Q: What is the target, and where does the binder sit?

A: It is a PadR family transcriptional regulator from Blautia, or possibly one domain of it. The binder, a nanobody, covers a site made of helices, strands and loops. Every structure and outcome here comes from prediction, and none has been measured.

Q: The target sequence is: MMGNSDNFRKGVMELLLLKIISEGDCYGYQISQTMKKLSNGVIAAAEGSMYTALNKLEKKGCVSDYRRRVGDRPERIYYHLEDAGREELDRLIADYAEFSEAVKIILNYAGDKKMLQKDIV

The starting nanobody is: QWQLVESGGGLVQAGGSLRLSCTASGFLSDFKRVGWYRQTAGNEREWVAFIKRDGRTNYADSVKGRFTISRDNAKNTVYLQMNSLKPEDTAVYYCAAERIVDYELYTYWGQGTPVTVSS

Predicted starting complex, target first:
């Protein structure tokens, strides 16, 4: 499960990042904490993996970043959803919905048990 | 401590060219982006250009088409090729390297290299 869980999480990382950023501009810590809190700790993105995915989304034009200082704290990089990012988010939501329904169908498959009986010789 | 060393500044006639270099003591790949700011007396540092880890470049409107930023990872060096220089480009040019650590932005600065463009 650990290795498969990591691969599954990477497969949806861009979807989850876009969704969180779509709710308002945020910086990396806010994204990380929101993901962890909403998933009850099941999804916790490593900082490096999260920023790698954010960079891919920037290269695609889905998000932009900007520097912001709040009070006397150090500057942080905030992320903003662009129009192309809204379109990509909608597409990824639809793709995930279709994929998850297909998985449910396969997981509910009841096979023909005659094959197991024939192997008893 | 990261160190950045600039070179290549000097005096040049309007319409001329200069190439600035910025060499890092560590790996450039450790930074989100590396680039250049410039500053005139009594003003805040003005952003000029960045090159990101993945090679994408961004330029301030005032230098687009005249300045080109590039990187040589093997030499840990970022270059700023400045063409068609104007007196308004006169400033101290600072190399800046940005890194995110624990979700916060840290900027490392060079000492600056003066550029004077005469009419």
């Amino acid at each position: 499960m650990m290795g498969n869980s990591d691969n599954f999480r990477k497969g949806v990382m861009e979807l989850l990042l876009l969704k969180i950023i779509s709710e308002g501009d945020c910086y990396g810590y806010q994204i990380s904490q929101t993901m962890k809190k909403l998933s009850n700790g099941v999804i916790a993105a490593a900082e490096g993996s999260m920023y790698t995915a954010l960079n891919k989304l920037e290269k695609k034009g889905c998000v932009s970043d900007y520097r912001r200082r709040v009070g006397d704290r150090p500057e942080r990089i905030y992320y903003h959803l662009e129009d192309a990012g809204r379109e990509e988010l909608d597409r990824l939501i639809a793709d995930y919905a279709e994929f998850s329904e297909a998985v449910k169908i396969i997981l509910n498959y009841a096979g023909d048990k005659k094959m197991l009986q024939k192997d008893i010789v | 401590q990261w160190q950045l060393v600039e070179s290549g500044g000097g005096l040049v006639q309007a319409g001329g060219s200069l190439r600035l270099s910025c060499t890092a003591s560590g790996f450039l790949s450790d930074f989100k982006r590396v680039g250049w700011y410039r500053q005139t007396a009594g003003n805040e540092r003005e952003w000029v250009a960045f090159i990101k880890r993945d090679g994408r470049t961004n330029y301030a409107d005032s230098v687009k088409g005249r300045f080109t930023i590039s990187r040589d990872n093997a030499k840990n060096t970022v270059y700023l090729q400045m063409n068609s220089l104007k007196p308004e480009d006169t400033a101290v040019y600072y190399c800046a390297a940005e890194r995110i650590v624990d979700y916060e932005l840290y900027t490392y600065w060079g000492q600056g290299t003066p550029v004077t463009v005469s009419s």

Numbering each chain sequentially, without an antibody scheme, how do they meet?

A: CDR1 and CDR2 bring positive side chains to the target's Glu58 and Asp65. CDR3 reaches from the target's helices around Tyr29 and Tyr51 to its Arg67 and Arg76.

Q: The first variant changes the binder's aspartate 54 to tyrosine, arginine 56 to alanine and leucine 105 to isoleucine. What happens?

A: Asp54 grazes target Asn55 and Lys59, Arg56 salt-bridges target Glu58, and Leu105 rests against target Arg67, Glu75 and Ile77. Predicted affinity is lower. No reliable pose emerges, though alanine may be too small to replace arginine's packing.

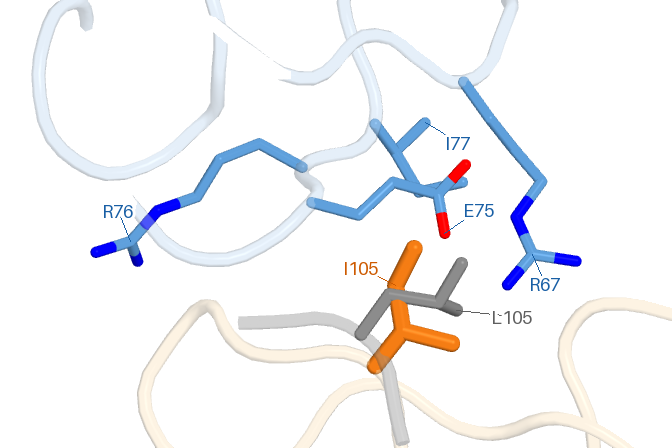
Leucine 105 to isoleucine near target Arg67, Glu75 and Ile77, with the old side chain gray, the new one orange and target residues blue. Only one of the repeated predictions is pictured each time, with dashes for its possible hydrogen bonds; only those that persist from model to model count as bonds in the text.

Q: What about lysine 32 to tyrosine, arginine 53 to serine and aspartate 54 to asparagine?

A: Lys32 pairs with target Glu58 and Asp65, Arg53 has no steady partner, and Asp54 makes only glancing contact. This variant comes out ahead in the prediction and becomes the best design so far. Tyr32 hydrogen-bonds to target Asp65 and leans on Ile77, Ser53 bonds to target Asn55, and Asn54 to target Asn55, Glu58 and Lys59. Neutral hydrogen-bonding groups may suit this patch, but no single swap can take the credit.

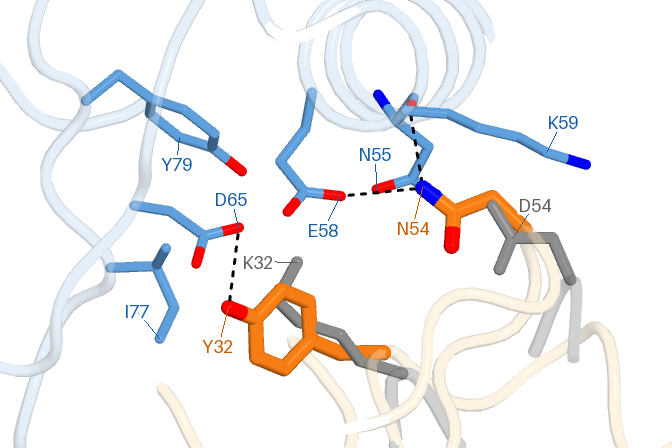
Lysine 32 to tyrosine and aspartate 54 to asparagine, with target Asn55, Glu58, Asp65 and Ile77.

Q: From there, tyrosine 32 to tryptophan, serine 53 to arginine and tyrosine 103 to proline?

A: Tyr32 and Ser53 make those new bonds, while Tyr103 nestles among target Tyr27, Gly28, Tyr29, Glu47, Met50 and Tyr51 and hydrogen-bonds to target Ser32. Predicted affinity is far lower, with no dependable pose. Proline probably cannot fill that pocket and may distort the loop.

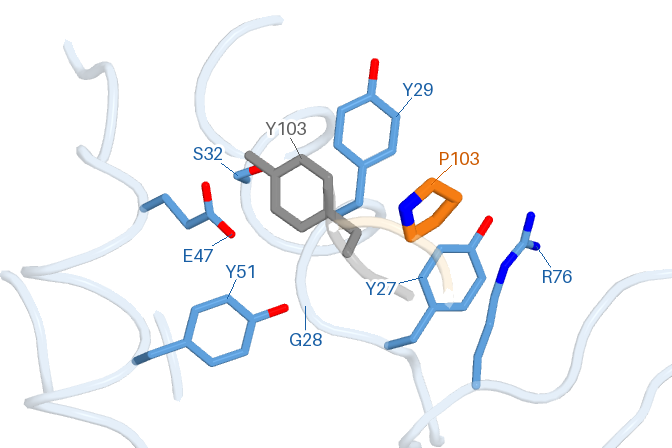
Tyrosine 103 to proline, among target Tyr29, Ser32, Glu47 and Tyr51.

Q: And serine 53 to arginine, aspartate 102 to glutamine and tyrosine 103 to leucine?

A: Ser53 bonds to target Asn55, Asp102 lies near the like-charged target Glu47, and Tyr103 fills its pocket. The variant falls far behind in the prediction and cannot be placed with confidence. Losing the ring may outweigh any relief from charge repulsion.

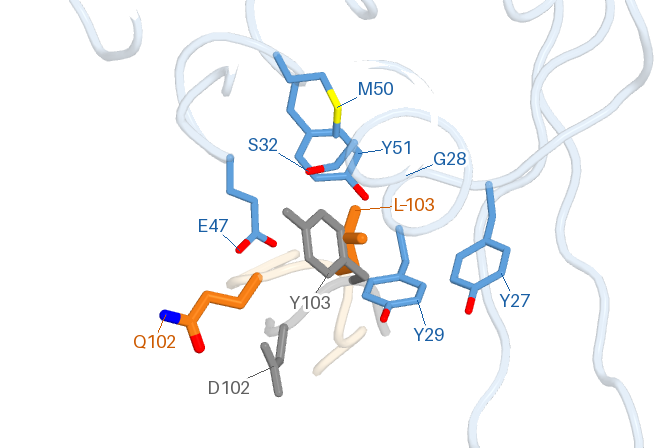
Tyrosine 103 to leucine and aspartate 102 to glutamine, laid onto the earlier design's pose beside target Tyr29, Glu47 and Tyr51.

Q: How about tyrosine 32 to histidine, arginine 33 to tryptophan and glutamate 104 to isoleucine?

A: Tyr32 bonds to target Asp65, Arg33 sits near target Arg67, and Glu104 salt-bridges target Arg73 and Arg76. Predicted affinity is much lower. The new contacts are uncertain, but isoleucine cannot pair with arginines, which may contribute.

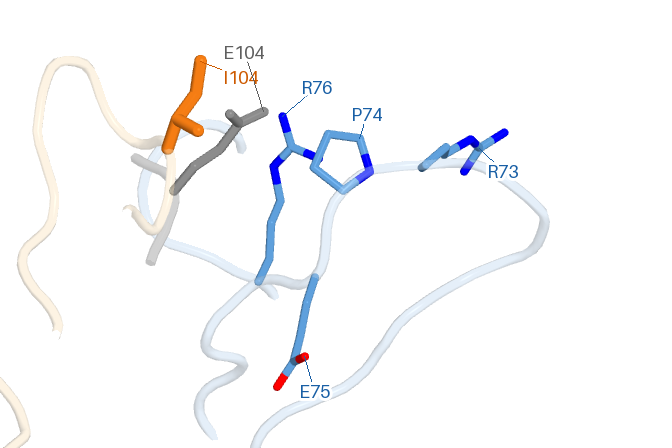
Glutamate 104 to isoleucine, beside target Arg73, Pro74 and Arg76.

Q: What comes of aspartate 102 to serine, glutamate 104 to arginine and leucine 105 to histidine?

A: Asp102 neighbours target Glu47, Glu104 holds those target arginines, and Leu105 lies against target Ile77. This one comes out far behind in the prediction, without a settled pose. A positive charge facing arginines is a plausible cause.

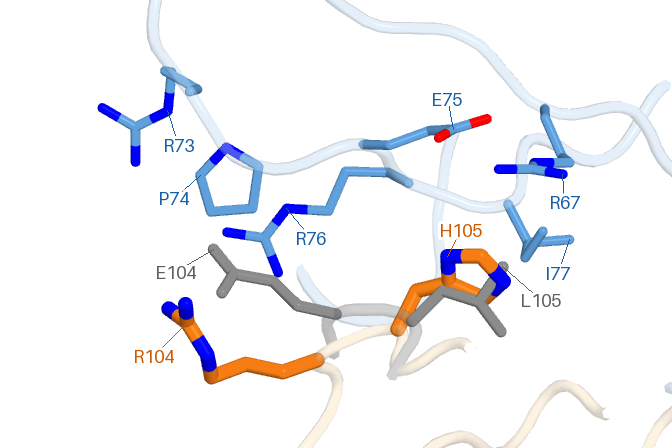
Leucine 105 to histidine and glutamate 104 to arginine, with target Arg73, Arg76 and Ile77.

Q: Tyrosine 32 to leucine, arginine 33 to glutamine and serine 53 to tyrosine?

A: The old residues face target Asp65, Arg67 and Asn55, respectively. Predicted affinity is far lower, and the placement is unreliable. Losing the hydrogen bonds of binder Tyr32 and Ser53 could be involved.

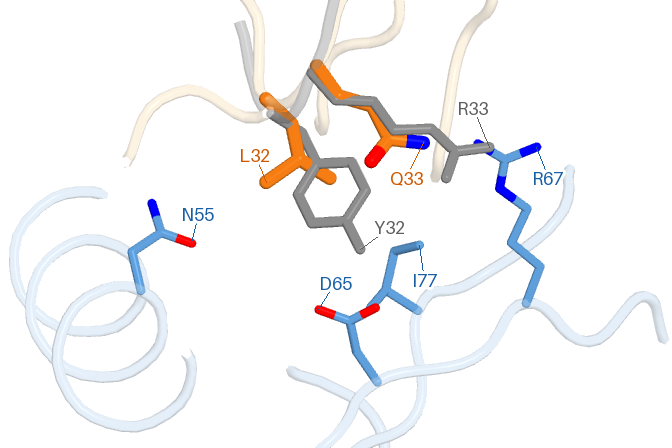
Tyrosine 32 to leucine and arginine 33 to glutamine, near target Asp65, Arg67 and Ile77.

Q: What about glutamate 104 to aspartate with leucine 105 to tyrosine?

A: Glu104 reaches target Arg73 and Arg76, and Leu105 adds to its packing a backbone hydrogen bond with target Glu75. The pair lands far behind in the prediction. No trustworthy pose shows why, but aspartate may be too short, or tyrosine too bulky.

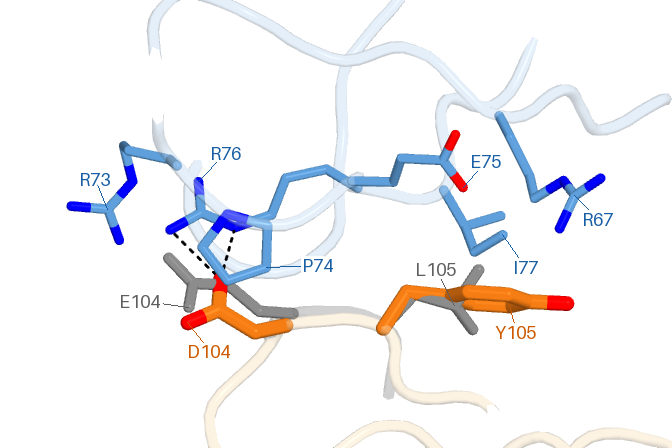
Leucine 105 to tyrosine and glutamate 104 to aspartate, with target Arg73, Glu75, Arg76 and Ile77.

Q: And aspartate 102 to glutamate, leucine 105 to phenylalanine and threonine 107 to aspartate?

A: Asp102 is close to target Glu47, and Leu105 presses on target Arg67, which Thr107 only brushes. Predicted affinity is again much lower, with no clear pose. Rings may fit poorly at binder position 105, although each has come with other swaps.

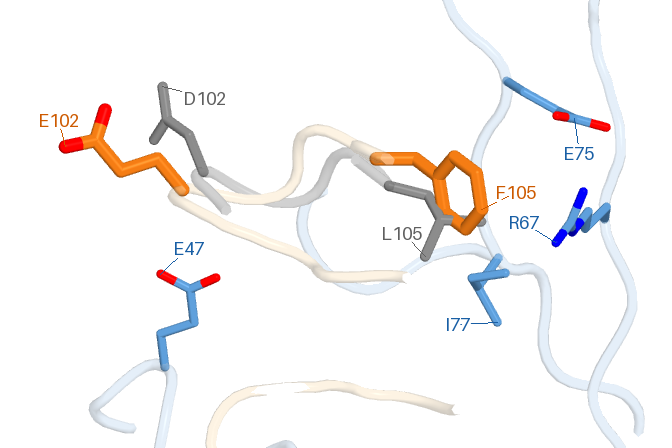
Leucine 105 to phenylalanine and aspartate 102 to glutamate, near target Glu47, Arg67 and Ile77.

Q: How do phenylalanine 31 to leucine, arginine 56 to leucine and valine 101 to isoleucine fare?

A: Phe31 has no steady contact, Arg56 salt-bridges target Glu58, and Val101 grazes target Glu47. Predicted affinity is higher, and all three swaps carry forward. Leu56 still rests on target Glu58, though binder Asn54 loses its bond to that residue. Leu31 and Ile101 add no contacts. The salt bridge seems dispensable, but the contacts do not explain the gain.

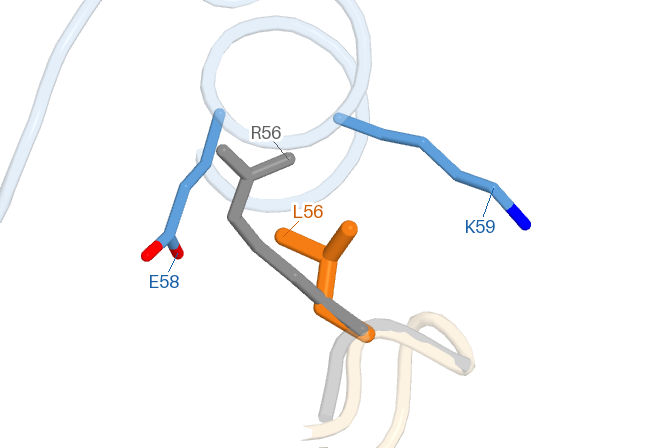
Arginine 56 to leucine, beside target Glu58 and Lys59.

Q: Next, tyrosine 32 to leucine, tyrosine 103 to leucine and tyrosine 106 to leucine?

A: Tyr32 bonds to target Asp65, Tyr103 occupies the pocket, and Tyr106 skims target Pro74. The variant comes out far behind in the prediction, its position unresolved. Leucine offers neither ring nor hydroxyl, which probably matters most at binder positions 32 and 103.

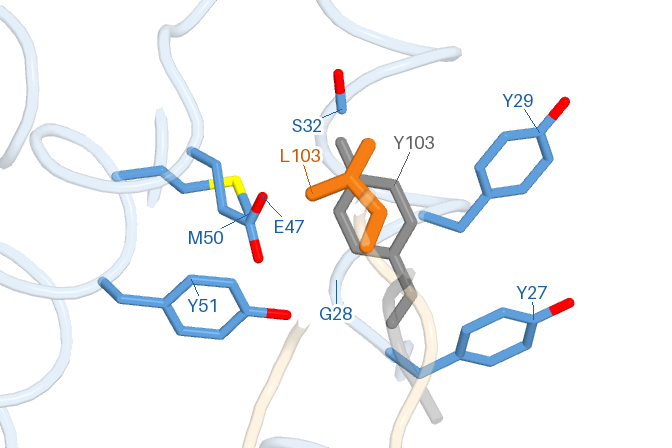
Tyrosine 103 to leucine, among target Tyr29, Ser32, Met50 and Tyr51.

Q: What of serine 53 to aspartate, tyrosine 103 to phenylalanine and tyrosine 106 to phenylalanine?

A: Ser53 and Tyr103 hydrogen-bond to target Asn55 and Ser32, respectively, while Tyr106 is peripheral. Predicted affinity is lower. Phe103 keeps the pocket packing but lacks the bond to target Ser32, Asp53 hardly reaches target Asn55, and Phe106 has no steady partner. The lost hydrogen bonds are the likely cost.

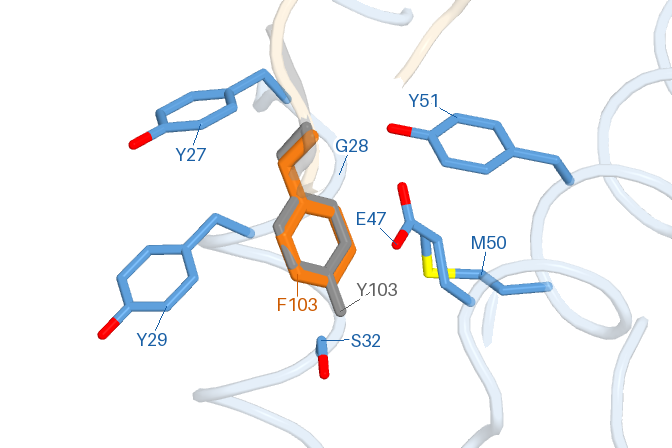
Tyrosine 103 to phenylalanine, with target Tyr29, Ser32 and Tyr51.

Q: And tyrosine 32 to glutamate, serine 53 to aspartate and tyrosine 103 to tryptophan?

A: The old side chains bond to target Asp65, Asn55 and Ser32, in that order. This variant is far behind in the prediction. Glu32 and Asp53 make only faint contact, and Trp103 sits in the pocket without touching target Tyr27 or bonding to target Ser32. Besides losing those bonds, the binder may suffer from bringing acids toward an acidic patch.

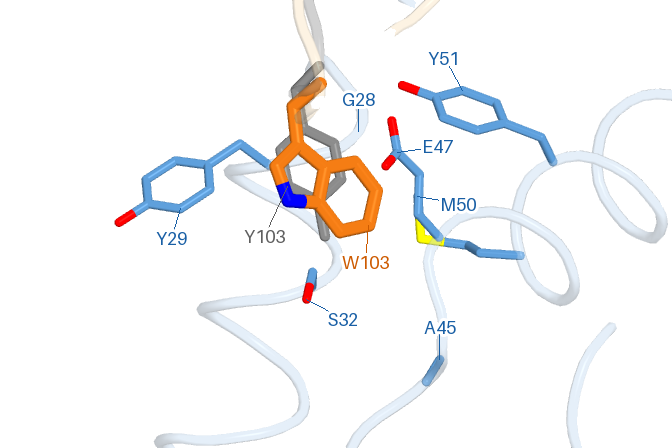
Tyrosine 103 to tryptophan, among target Tyr29, Ser32, Glu47 and Tyr51.

Q: What about glutamate 98 to aspartate with tyrosine 103 to phenylalanine?

A: Glu98 salt-bridges target Arg67, and Tyr103 bonds to target Ser32. Predicted affinity is far lower. Asp98 keeps the bridge and Phe103 the packing, but the hydroxyl's bond is gone. That loss and the shorter acid may both matter, though the contacts hardly explain so large a drop.

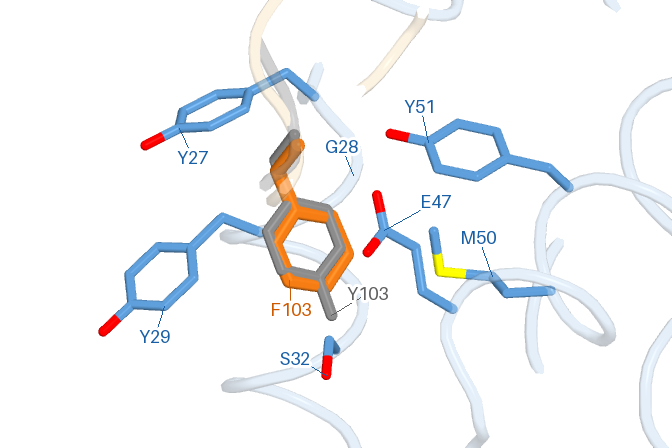
Tyrosine 103 to phenylalanine, near target Tyr27, Ser32 and Met50.

Q: Isoleucine 100 to phenylalanine, aspartate 102 to lysine and leucine 105 to isoleucine?

A: Ile100 lies against target Tyr51 and Ile77, Asp102 near target Glu47, and Leu105 against target Arg67, Glu75 and Ile77. Predicted affinity is about unchanged, so the swaps are not kept. Phe100 has the same partners, Lys102 merely grazes target Glu47, and Ile105 loses only target Arg67. Positions 100 and 105 appear to tolerate these hydrophobic substitutes, and the reversed charge finds no salt bridge.

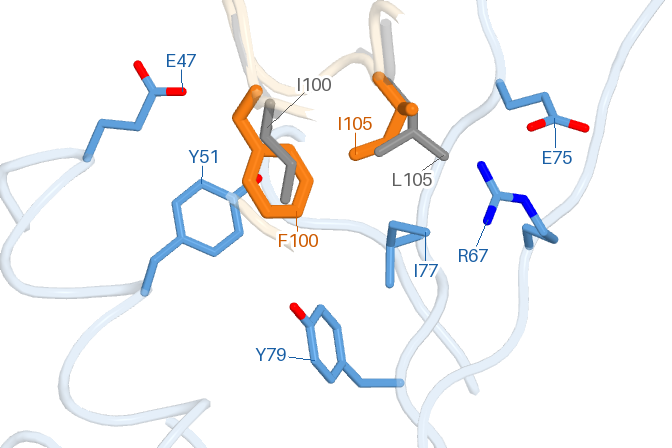
Leucine 105 to isoleucine and isoleucine 100 to phenylalanine, with target Tyr51, Glu75 and Ile77.

Q: How about asparagine 54 to phenylalanine and leucine 56 to isoleucine?

A: Asn54 hydrogen-bonds with target Asn55 and Lys59, and Leu56 touches target Glu58. The pair comes out ahead in the prediction, giving a new best design so far. Phe54 lies across target Thr52, Asn55 and Lys56, and Ile56 across target Asn55, Glu58 and Lys59. Elsewhere, binder Tyr32 and Tyr37 gain bonds to target Tyr79 and Arg67, respectively, and binder Arg33 pairs with target Asp65. Broader packing on the carbon-rich parts of these polar helix residues probably repays the lost bonds.

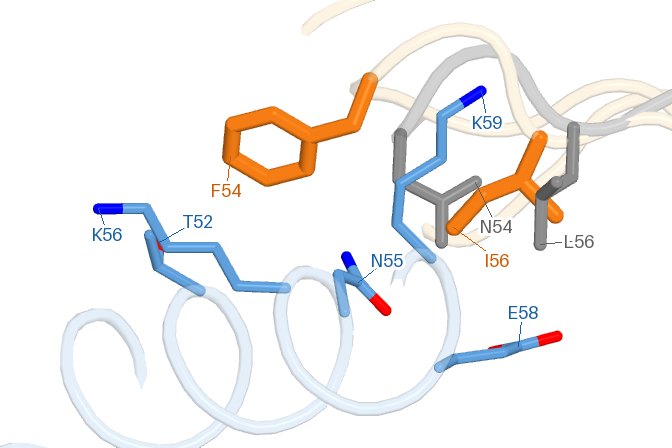
Asparagine 54 to phenylalanine and leucine 56 to isoleucine, with target Thr52, Asn55, Lys56, Glu58 and Lys59.

Q: Then tyrosine 32 to proline, isoleucine 56 to alanine and glutamate 98 to valine?

A: Tyr32 bonds to target Asp65 and Tyr79, Ile56 covers the helix, and Glu98 pairs with target Arg67. Predicted affinity is much lower, and no convincing pose appears. Presumably the replacements cannot supply those interactions.

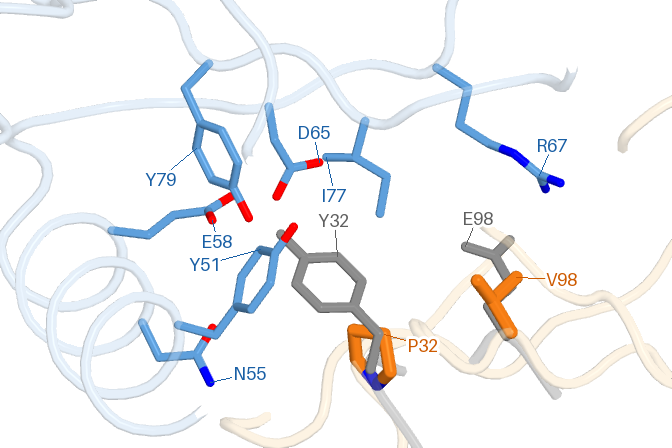
Tyrosine 32 to proline and glutamate 98 to valine, near target Asp65, Arg67 and Tyr79.

Q: And serine 29 to asparagine, tyrosine 106 to arginine and threonine 107 to lysine?

A: Binder Ser29 and Tyr106 have no steady contacts, while Thr107 now hydrogen-bonds to target Arg67. The variant comes out behind in the prediction. Asn29 and Lys107 find no stable partner, Arg106 brushes target Pro74, and the recently gained bonds of binder Tyr32, Arg33 and Tyr37 vanish. Extra positive charge near the target's arginines may unsettle the interface.

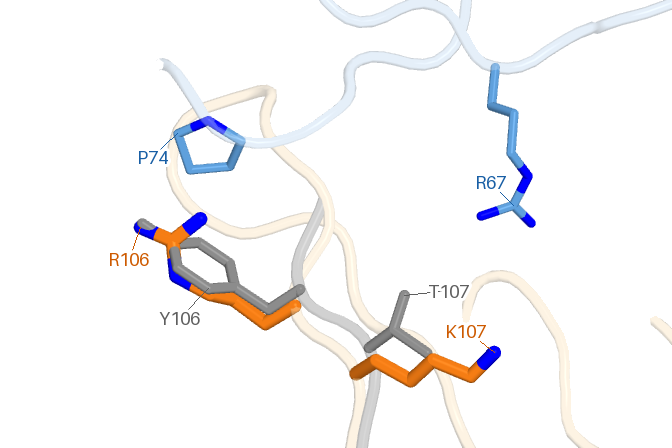
Tyrosine 106 to arginine and threonine 107 to lysine, beside target Arg67 and Pro74.

Q: Which design is best overall?

A: The one carrying Leu31, Tyr32, Ser53, Phe54, Ile56 and Ile101: QWQLVESGGGLVQAGGSLRLSCTASGFLSDLYRVGWYRQTAGNEREWVAFIKSFGITNYADSVKGRFTISRDNAKNTVYLQMNSLKPEDTAVYYCAAERIIDYELYTYWGQGTPVTVSS

Its predicted affinity is far higher than the starting nanobody's, and its interface is modelled with moderate confidence.

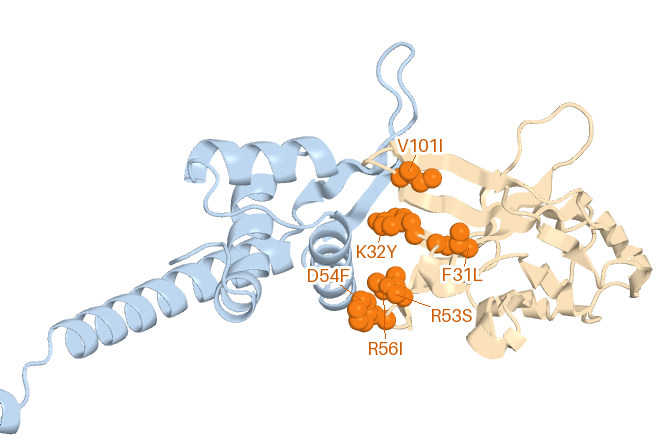
The final complex, with the target pale blue, the binder pale orange and side chains that differ from the start as orange spheres.

Q: So what does this target want from a binder?

A: Since the swaps come in groups, each preference is an inference. In CDR3, the predictions favor tyrosine at 103, with its ring in the pocket and its hydroxyl on target Ser32. They favor glutamates at 98 and 104, facing target Arg67 and Arg76, a hydrophobic residue at 100, and leucine or isoleucine at 105.

In CDR1 and CDR2, they favor tyrosine at 32 for target Asp65 and Tyr79, serine at 53 for target Asn55, and sizeable hydrophobic side chains at 54 and 56 along the target's helix. Designs fare worse in the predictions when they replace binder Tyr32 or Tyr103, shorten or remove either glutamate, put a ring at 105, trim 56 to alanine, or bring positive charge toward the target's arginines.